Substitutions in a nanobody against bacterial DNA polymerase beta

Target, bacterial DNA polymerase beta: MKEFDTTNNKILDELVRRILKVVKPKRLILFGSAARGEMNSESDLDILVVMPDGIHRRRTAQTIYRSLTGLGMAKDIIVVTETDVKEHGANTSLVLYPALREGKELYYATG

Starting nanobody, numbered sequentially along the chain: QVQLQESGGGLVQAGGSLRLSCAASGNIFSYSPMGWYRQAPGKEREFVAAIHGSTITDYADSVKGRFTISRDNAKNTVYLQMNSLKPEDTAVYYCASGGPRYWGQGTQVTVSS

A model of the two together, with the target as the first chain:
Amino acid sequence: MKEFDTTNNKILDELVRRILKVVKPKRLILFGSAARGEMNSESDLDILVVMPDGIHRRRTAQTIYRSLTGLGMAKDIIVVTETDVKEHGANTSLVLYPALREGKELYYATG
Amino acid sequence: QVQLQESGGGLVQAGGSLRLSCAASGNIFSYSPMGWYRQAPGKEREFVAAIHGSTITDYADSVKGRFTISRDNAKNTVYLQMNSLKPEDTAVYYCASGGPRYWGQGTQVTVSS
Repeated sequence: MKEFDTTNNKILDELVRRILKVVKPKRLILFGSAARGEMNSESDLDILVVMPDGIHRRRTAQTIYRSLTGLGMAKDIIVVTETDVKEHGANTSLVLYPALREGKELYYATG
Repeated sequence: QVQLQESGGGLVQAGGSLRLSCAASGNIFSYSPMGWYRQAPGKEREFVAAIHGSTITDYADSVKGRFTISRDNAKNTVYLQMNSLKPEDTAVYYCASGGPRYWGQGTQVTVSS
């Protein structure tokens, strides 16, 4: 097993743990270059956060960014709702489309 | 691209234990959530347990305290330890991965009274 893969899993575990401390998402999806295995010291972590309807997207994103301070990697956090996914998830003009189709699930709520 | 193979099912008396295994193969994302679902005759498939990453677990209320999910990432395998089995636990148990995106074929668990 490669050292890089083990290190990435520790970073992802900490990222997920921090997010779950501050919000209750339905799904967390890794996308972009990191999801394609191209993660390095210059890579962004592109995370799609699917929240229940009724939350404030911007405020939620700010809360998540604060919880990730000091993680050591650049982060791009995109917050959407379940309705956003349902209504816009097939729209090929949106970043949501490739994230949902090609992204890798980090977490999903079961309730 | 991911194939899941369950094993460990069988017939057991009420109060007994079984350990299910699910081996993953193919193009595996080692952090992918993995879990167990079950379907009893005449019922819809229901969630049993999930593990996200290495430490984050979740359980259906009906199995909390009796079932334990774990994973061995070196073997790409997830386990379900089922203790204090009841006839109500009788079902086909399915392994799932990726949110879930991938499913196994299922393994039968039958708990006799």

All structures, and all judgments of whether a substitution strengthens, weakens or preserves binding, are computed rather than measured.

Trial 1. Arg101Ser leaves predicted binding essentially unchanged from the starting nanobody, which serves as the template, meaning the best design so far. In the binder's CDR3 loop, Arg101 hydrogen-bonds to the backbone of target Leu100, whereas serine finds no lasting partner. That bond appears dispensable, but removing it gains nothing, so the template keeps arginine.

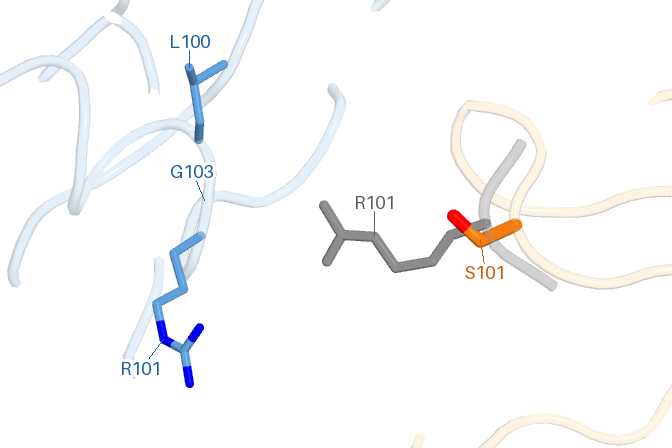
Arg101Ser near target Leu100, Arg101 and Gly103, with the old side chain gray, the new one orange and target residues blue. These views use one predicted model apiece and draw its polar contacts as dashes; a bond that most other predictions lack is treated as absent in the text.

Trial 2. Ala50Phe + His52Ile badly underperforms in silico and is dropped. In the template's CDR2, Ala50 only grazes target Thr110, while His52 rests against target Tyr107 and Tyr108. The variant cannot be placed reliably on the target, so crowding at binder position 50 and loss of the ring at 52 both remain possible causes.

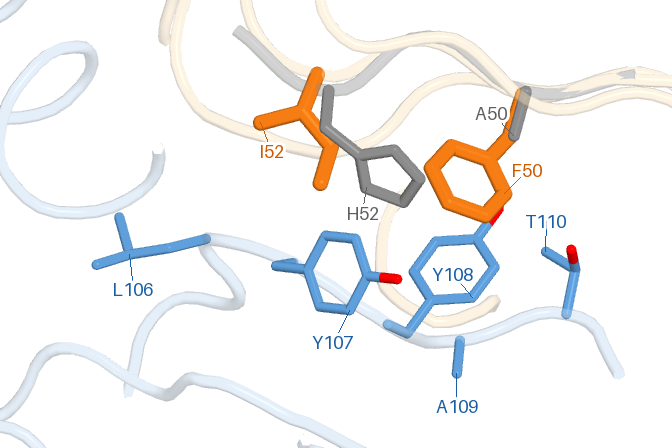
Ala50Phe + His52Ile, overlaid on the template's pose, beside target residues Leu106 to Thr110.

Trial 3. With Tyr31Ala + Asp58Tyr, predicted binding is weaker, and the template stands. Tyr31 in CDR1 touches target Asn9, Leu12, Asp13, Val16 and Leu106, and binder Asp58 hydrogen-bonds to target Thr110. Alanine would plausibly leave a gap where the ring sits, but the variant has no dependable binding geometry and neither substitution is isolated.

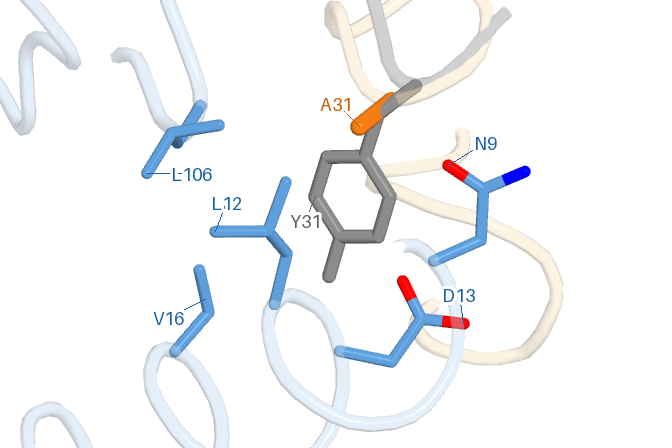
Tyr31Ala among target Asn9, Leu12, Asp13, Val16 and Leu106.

Trial 4. Gly99Asp is computed to be neutral and is not kept. The CDR3 glycine hardly reaches the target. Aspartate forms a salt bridge with target Arg27 but also lies against the negatively charged target Glu105, so attraction and repulsion may cancel.

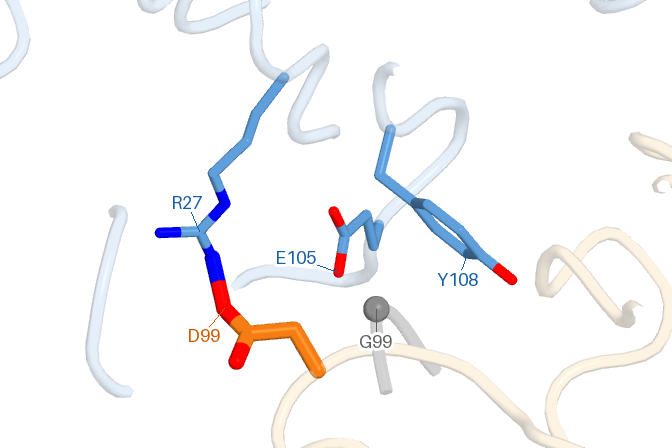
Gly99Asp with target Arg27, Glu105 and Tyr108.

Trial 5. Ala50Tyr + Gly99His performs much like the template in silico and does not replace it. Binder Tyr50 now reaches target Tyr108 and Thr110, while binder His99 touches target Arg27 and hydrogen-bonds to Glu105 and Tyr108. The original small residues make almost no contact, so the lack of benefit is unexplained. A larger interface need not mean stronger predicted binding.

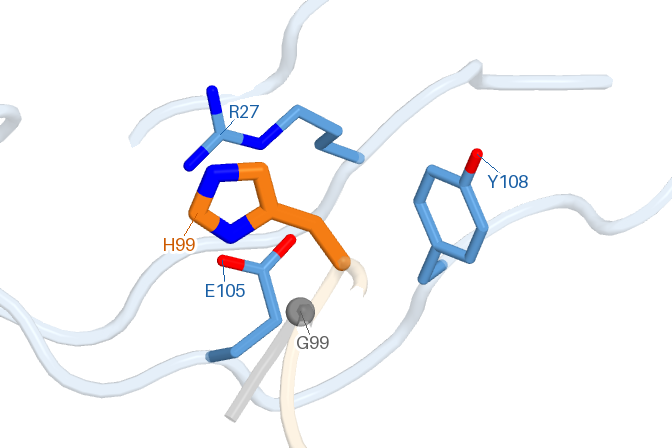
Gly99His with target Arg27, Glu105 and Tyr108.

Trial 6. Phe29Ile + Ser32Leu is expected to reduce affinity sharply and is discarded. In CDR1, Phe29 lies against target Lys104 and Leu106, and Ser32 just brushes target Glu105. No convincing complex emerges for the variant. Losing the flat ring, enlarging the serine, or both could be responsible.

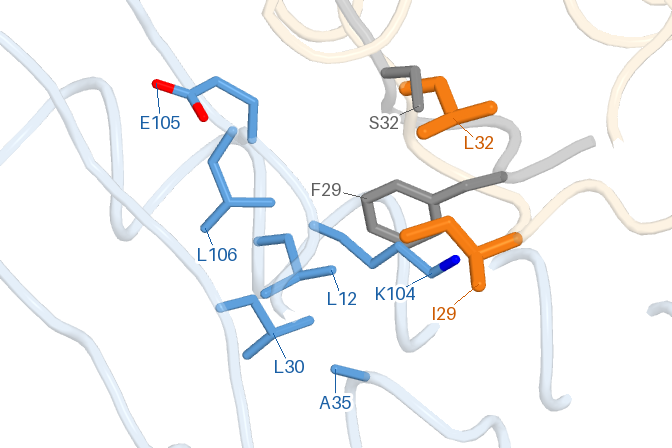
Phe29Ile + Ser32Leu near target Lys104, Glu105 and Leu106.

Trial 7. Gly98Gln + Arg101Gly makes little difference to predicted binding, and the template is retained. In CDR3, Gln98 gains contact with target Tyr108, while Gly101 gives up the bond to target Leu100. As in trial 1, the binder's arginine seems to contribute little.

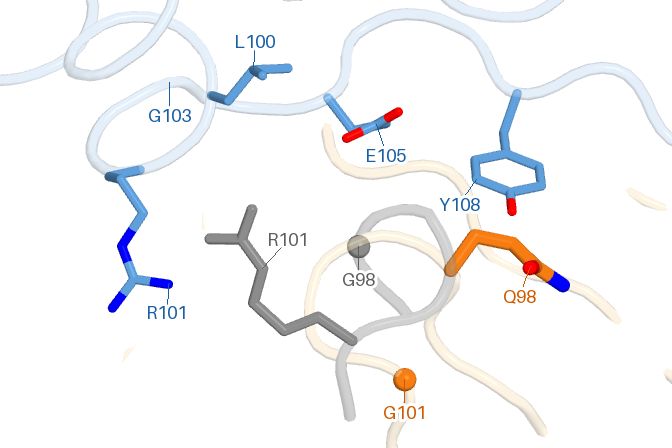
Gly98Gln + Arg101Gly near target Leu100, Glu105 and Tyr108.

Trial 8. Gly53Val + Ser54Leu greatly outperforms the template in silico and takes its place. Both original CDR2 residues merely skim target Asp13. Val53 now sits against target Leu12, Asp13, Val16 and Leu106, while Leu54 covers target Asn9 and Asp13 and bonds to the latter through its backbone. Target Asp13 also gains hydrogen bonds from binder Thr55 and loses one from binder Tyr31. The likely benefit is that the loop buries a nonpolar face of the target helix while supplying partners for its carboxylate, a group that is costly to bury unpaired.

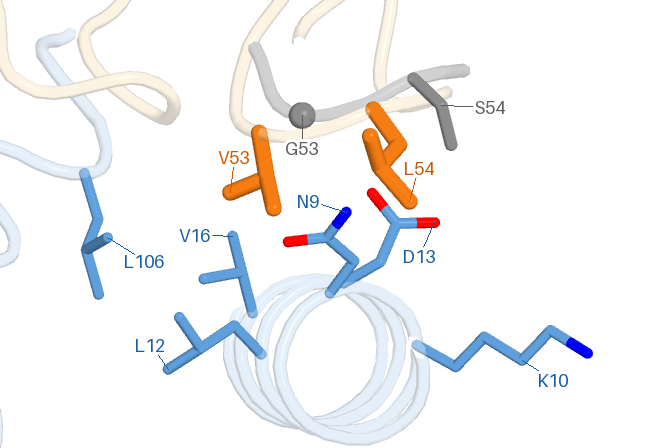
Gly53Val + Ser54Leu with target Asn9, Leu12, Asp13, Val16 and Leu106.

Trial 9. Ile56Glu is computed to be strongly unfavorable, so isoleucine stays. This CDR2 residue lies across target Asp13, Val16 and Arg17, and with glutamate the binder has no well-defined position. Although target Arg17 offers an opposite charge, placing a carboxylate beside a valine and an aspartate probably costs more than it returns.

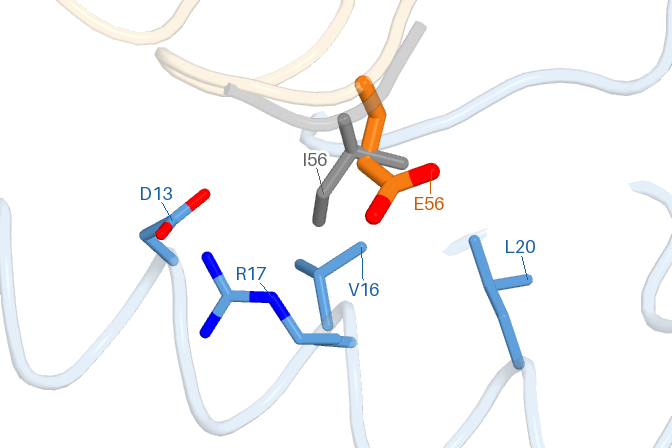
Ile56Glu beside target Asp13, Val16, Arg17 and Leu20.

Trial 10. Predicted binding is far weaker with Ser32Thr + Leu54Pro, which is set aside. The variant yields no trustworthy complex, but chemistry suggests a cause: proline lacks an amide hydrogen and restricts the loop, which could break the backbone bond from binder position 54 to target Asp13. Replacing binder Ser32, at the edge of target Glu105, may also contribute.

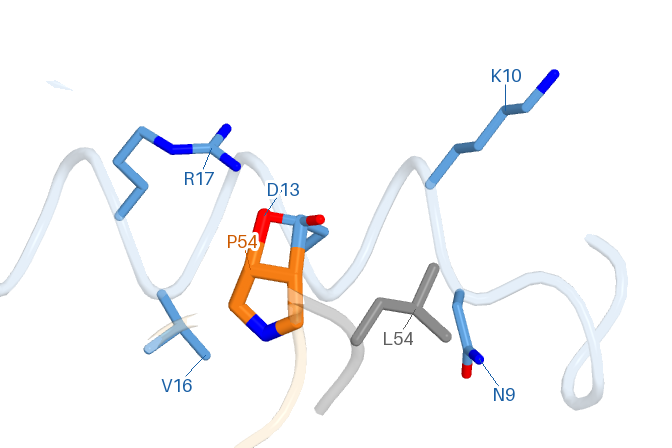
Leu54Pro near target Asn9, Lys10 and Asp13.

Trial 11. Phe29Tyr + Gly98Asn is expected to enhance affinity, and both substitutions enter the template. Binder Tyr29 keeps the contact with target Lys104 but leaves Leu106, and binder Asn98 only brushes target Glu105 and Tyr108. Nearby, binder Tyr31 shifts from target Asn9 toward Lys104 and Leu106, while binder Ser30 takes over the hydrogen bond to Asn9. The gain may reflect this resettling of CDR1, since the new side chains' own contacts do not explain it.

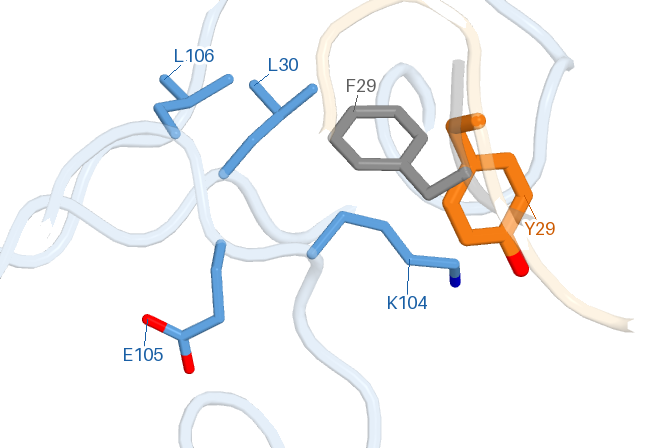
Phe29Tyr with target Leu30, Lys104, Glu105 and Leu106.

Trial 12. His52Phe is computed to be favorable and is carried forward. In the current template the CDR2 histidine touches only target Tyr107, whereas phenylalanine also reaches Tyr108 and Thr110. Binder Tyr29 additionally gains a hydrogen bond to the backbone of target Glu105. Here a single substitution earns the credit, probably because a larger, less polar ring suits the target's neighboring tyrosines.

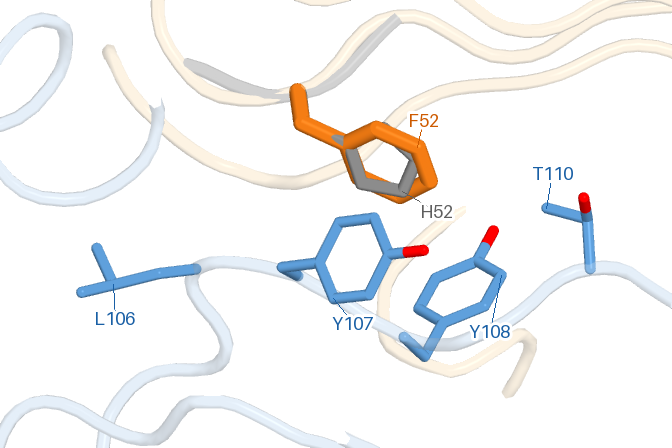
His52Phe with target Leu106, Tyr107, Tyr108 and Thr110.

Trial 13. Tyr29Lys + Asn98Leu underperforms in silico and is not adopted. Binder Lys29 still touches target Lys104 but loses the bond to the Glu105 backbone, and binder Leu98 makes no persistent contact. The missing bond and the pairing of two positive side chains are plausible causes, though the leucine cannot be excluded.

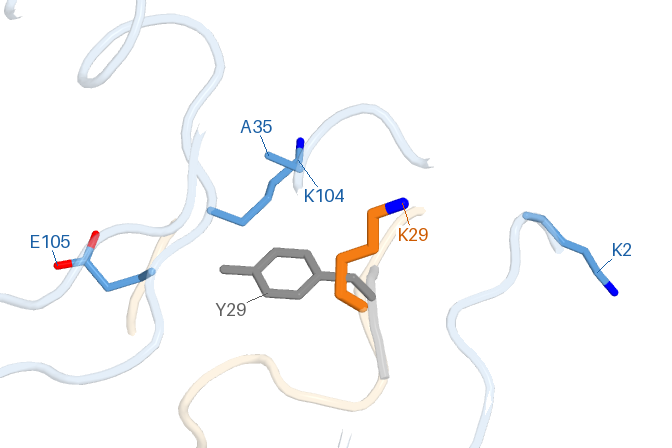
Tyr29Lys near target Lys2, Ala35, Lys104 and Glu105.

Trial 14. The reversion Leu54Ser weakens predicted binding, so leucine remains. Serine preserves the backbone hydrogen bond to target Asp13 but loses the packing against Asn9, Lys10 and Asp13. This isolates one half of trial 8 and suggests that the leucine side chain matters in its own right.

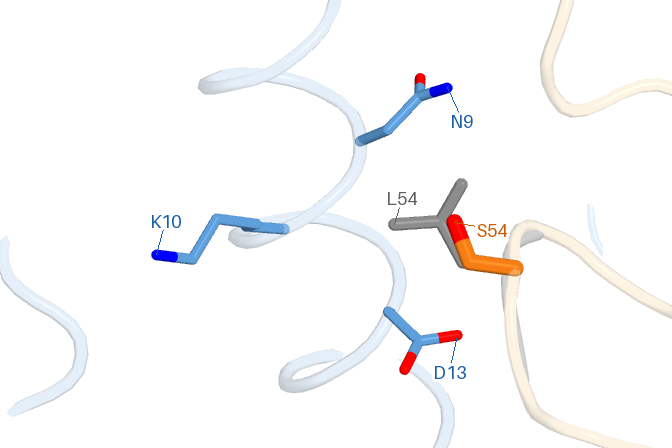
Leu54Ser with target Asn9, Lys10 and Asp13.

Trial 15. A large reduction in affinity is expected from Thr55Glu + Pro100Tyr, and the template is unchanged. Binder Glu55 forms a salt bridge with target Arg17 but gives up threonine's side-chain bond to target Asp13. In CDR3, Tyr100 loses proline's contact with target Tyr108 and scarcely meets Ala109. A hydroxyl, able to both donate and accept hydrogen bonds, may suit the target's aspartate and arginine better than a carboxylate, though either substitution could drive the loss.

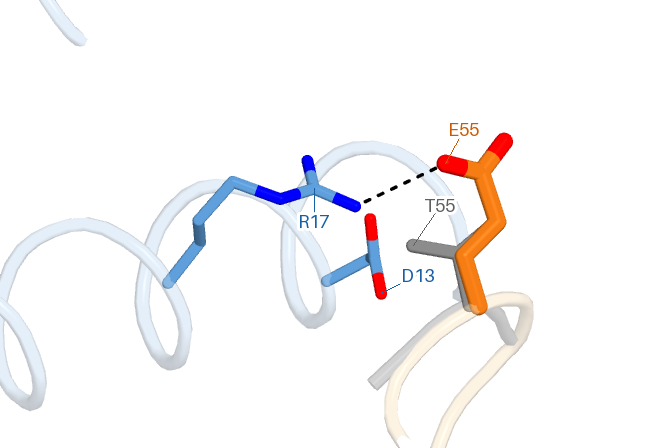
Thr55Glu with target Asp13 and Arg17.

Trial 16. Phe52Val + Asp58Tyr is computed to be unfavorable and is dropped. Binder Val52 retains target Tyr107 but no longer reaches Tyr108 or Thr110. Binder Tyr58 trades the hydrogen bond to target Thr110 for contact with Tyr107. Both substitutions withdraw from the end of the target chain, which may account for the result.

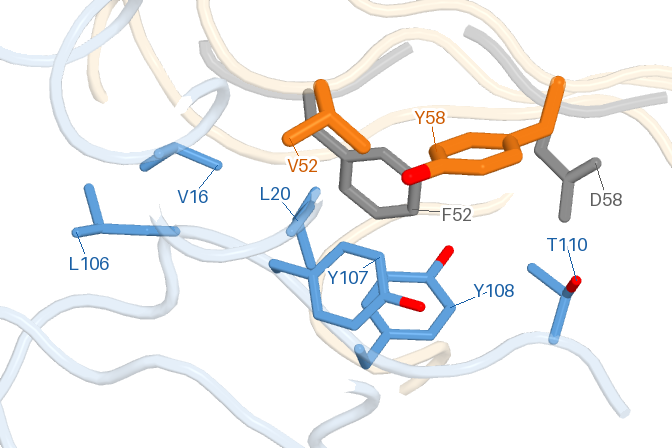
Phe52Val + Asp58Tyr near target Tyr107, Tyr108 and Thr110.

Trial 17. Pro33Tyr + Phe52Trp underperforms by a wide margin in silico, and neither is kept. In CDR1, Pro33 touches target Glu105 and Tyr108, but tyrosine keeps only the latter. Binder Trp52 loses target Tyr108, and the unchanged binder Val53 parts from target Val16. Together, the larger rings may prop CDR2 away from the helix.

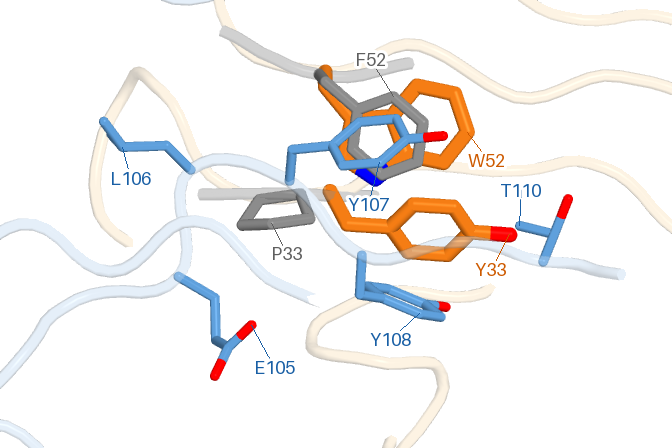
Pro33Tyr + Phe52Trp near target Glu105, Tyr107, Tyr108 and Thr110.

Trial 18. Pro33Ala + Ala50Tyr gives much weaker predicted binding and is discarded. Binder Tyr50 reaches target Tyr108, but binder Ala33 retains little of proline's contact. Binder Tyr29 also loses its bond to target Glu105, and binder Val53 leaves target Val16. Since Tyr50 is tolerated in trial 5, suspicion falls on removing the proline, although the template has since changed and may now have less room for tyrosine.

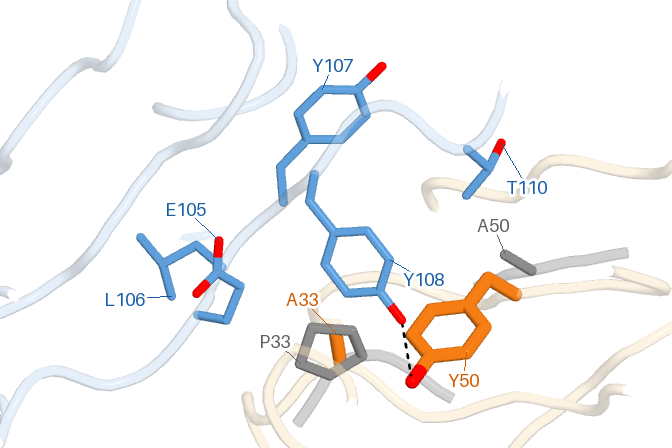
Pro33Ala + Ala50Tyr near target Glu105, Tyr108 and Thr110.

Trial 19. Ser30Glu + Asn98Asp is expected to leave affinity about the same, so the template stands. Binder Glu30 hydrogen-bonds to target Asn9 just as serine does. Binder Asp98 brings a negative charge near target Glu105 without an evident net penalty, perhaps because water screens charges at the rim of an interface.

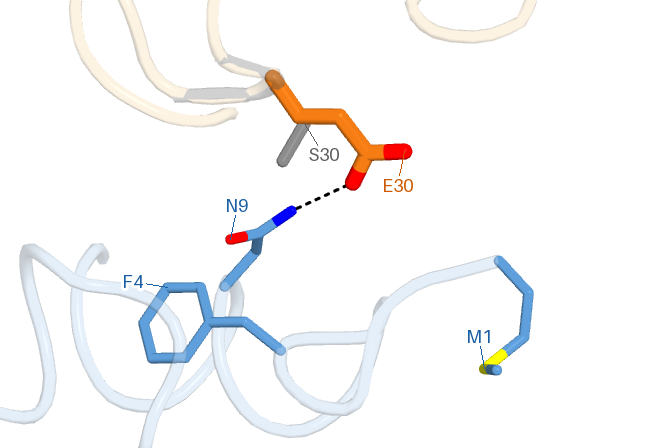
Ser30Glu with target Met1, Phe4 and Asn9.

The best design overall is the template from trial 12, carrying Phe29Tyr + His52Phe + Gly53Val + Ser54Leu + Gly98Asn. Its predicted binding is far stronger than that of the starting nanobody, and its interface is modelled with confidence.

Final sequence: QVQLQESGGGLVQAGGSLRLSCAASGNIYSYSPMGWYRQAPGKEREFVAAIFVLTITDYADSVKGRFTISRDNAKNTVYLQMNSLKPEDTAVYYCASNGPRYWGQGTQVTVSS

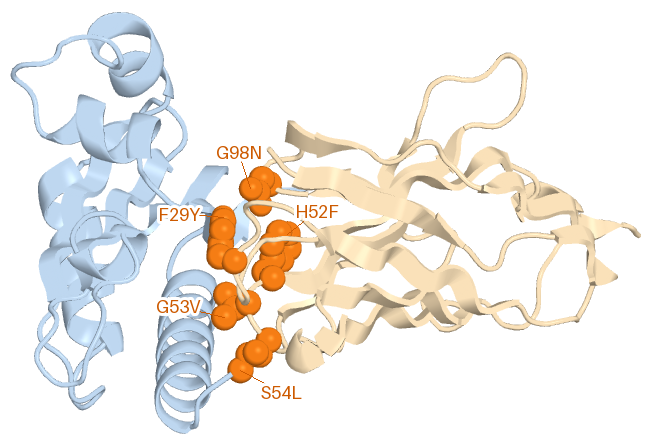
The whole final complex, with the target pale blue, the binder pale orange and side chains that differ from the start as orange spheres.

The predictions favor a binder whose CDR2 covers the target helix from Asn9 to Arg17. They support nonpolar side chains at binder positions 53, 54 and 56, a loop backbone free to bond with target Asp13, and a small hydroxyl-bearing residue at binder position 55 that links target Asp13 and Arg17.

Along the target stretch from Lys104 to Thr110, the predictions favor rings of the appropriate size on the binder: tyrosine at 29, proline at 33 and phenylalanine at 52. Binder Tyr31 spans the helix and the strands, while binder Asp58 and framework Phe47 meet target Thr110. The evidence is clearest for binder Phe52, Leu54 and Ile56, each tested by a single substitution. The other preferences rest on paired substitutions or on modelled contacts alone.

The predictions disfavor glutamate at binder position 56 and serine at 54. With less certainty, they also argue against proline at 54, glutamate at 55, an aliphatic or oversized residue at 52, a larger residue at 32, and replacing the rings at 29, 31 or 33 with dissimilar side chains. Added contacts or charges in CDR3 bring little predicted return compared with a close fit in CDR1 and CDR2.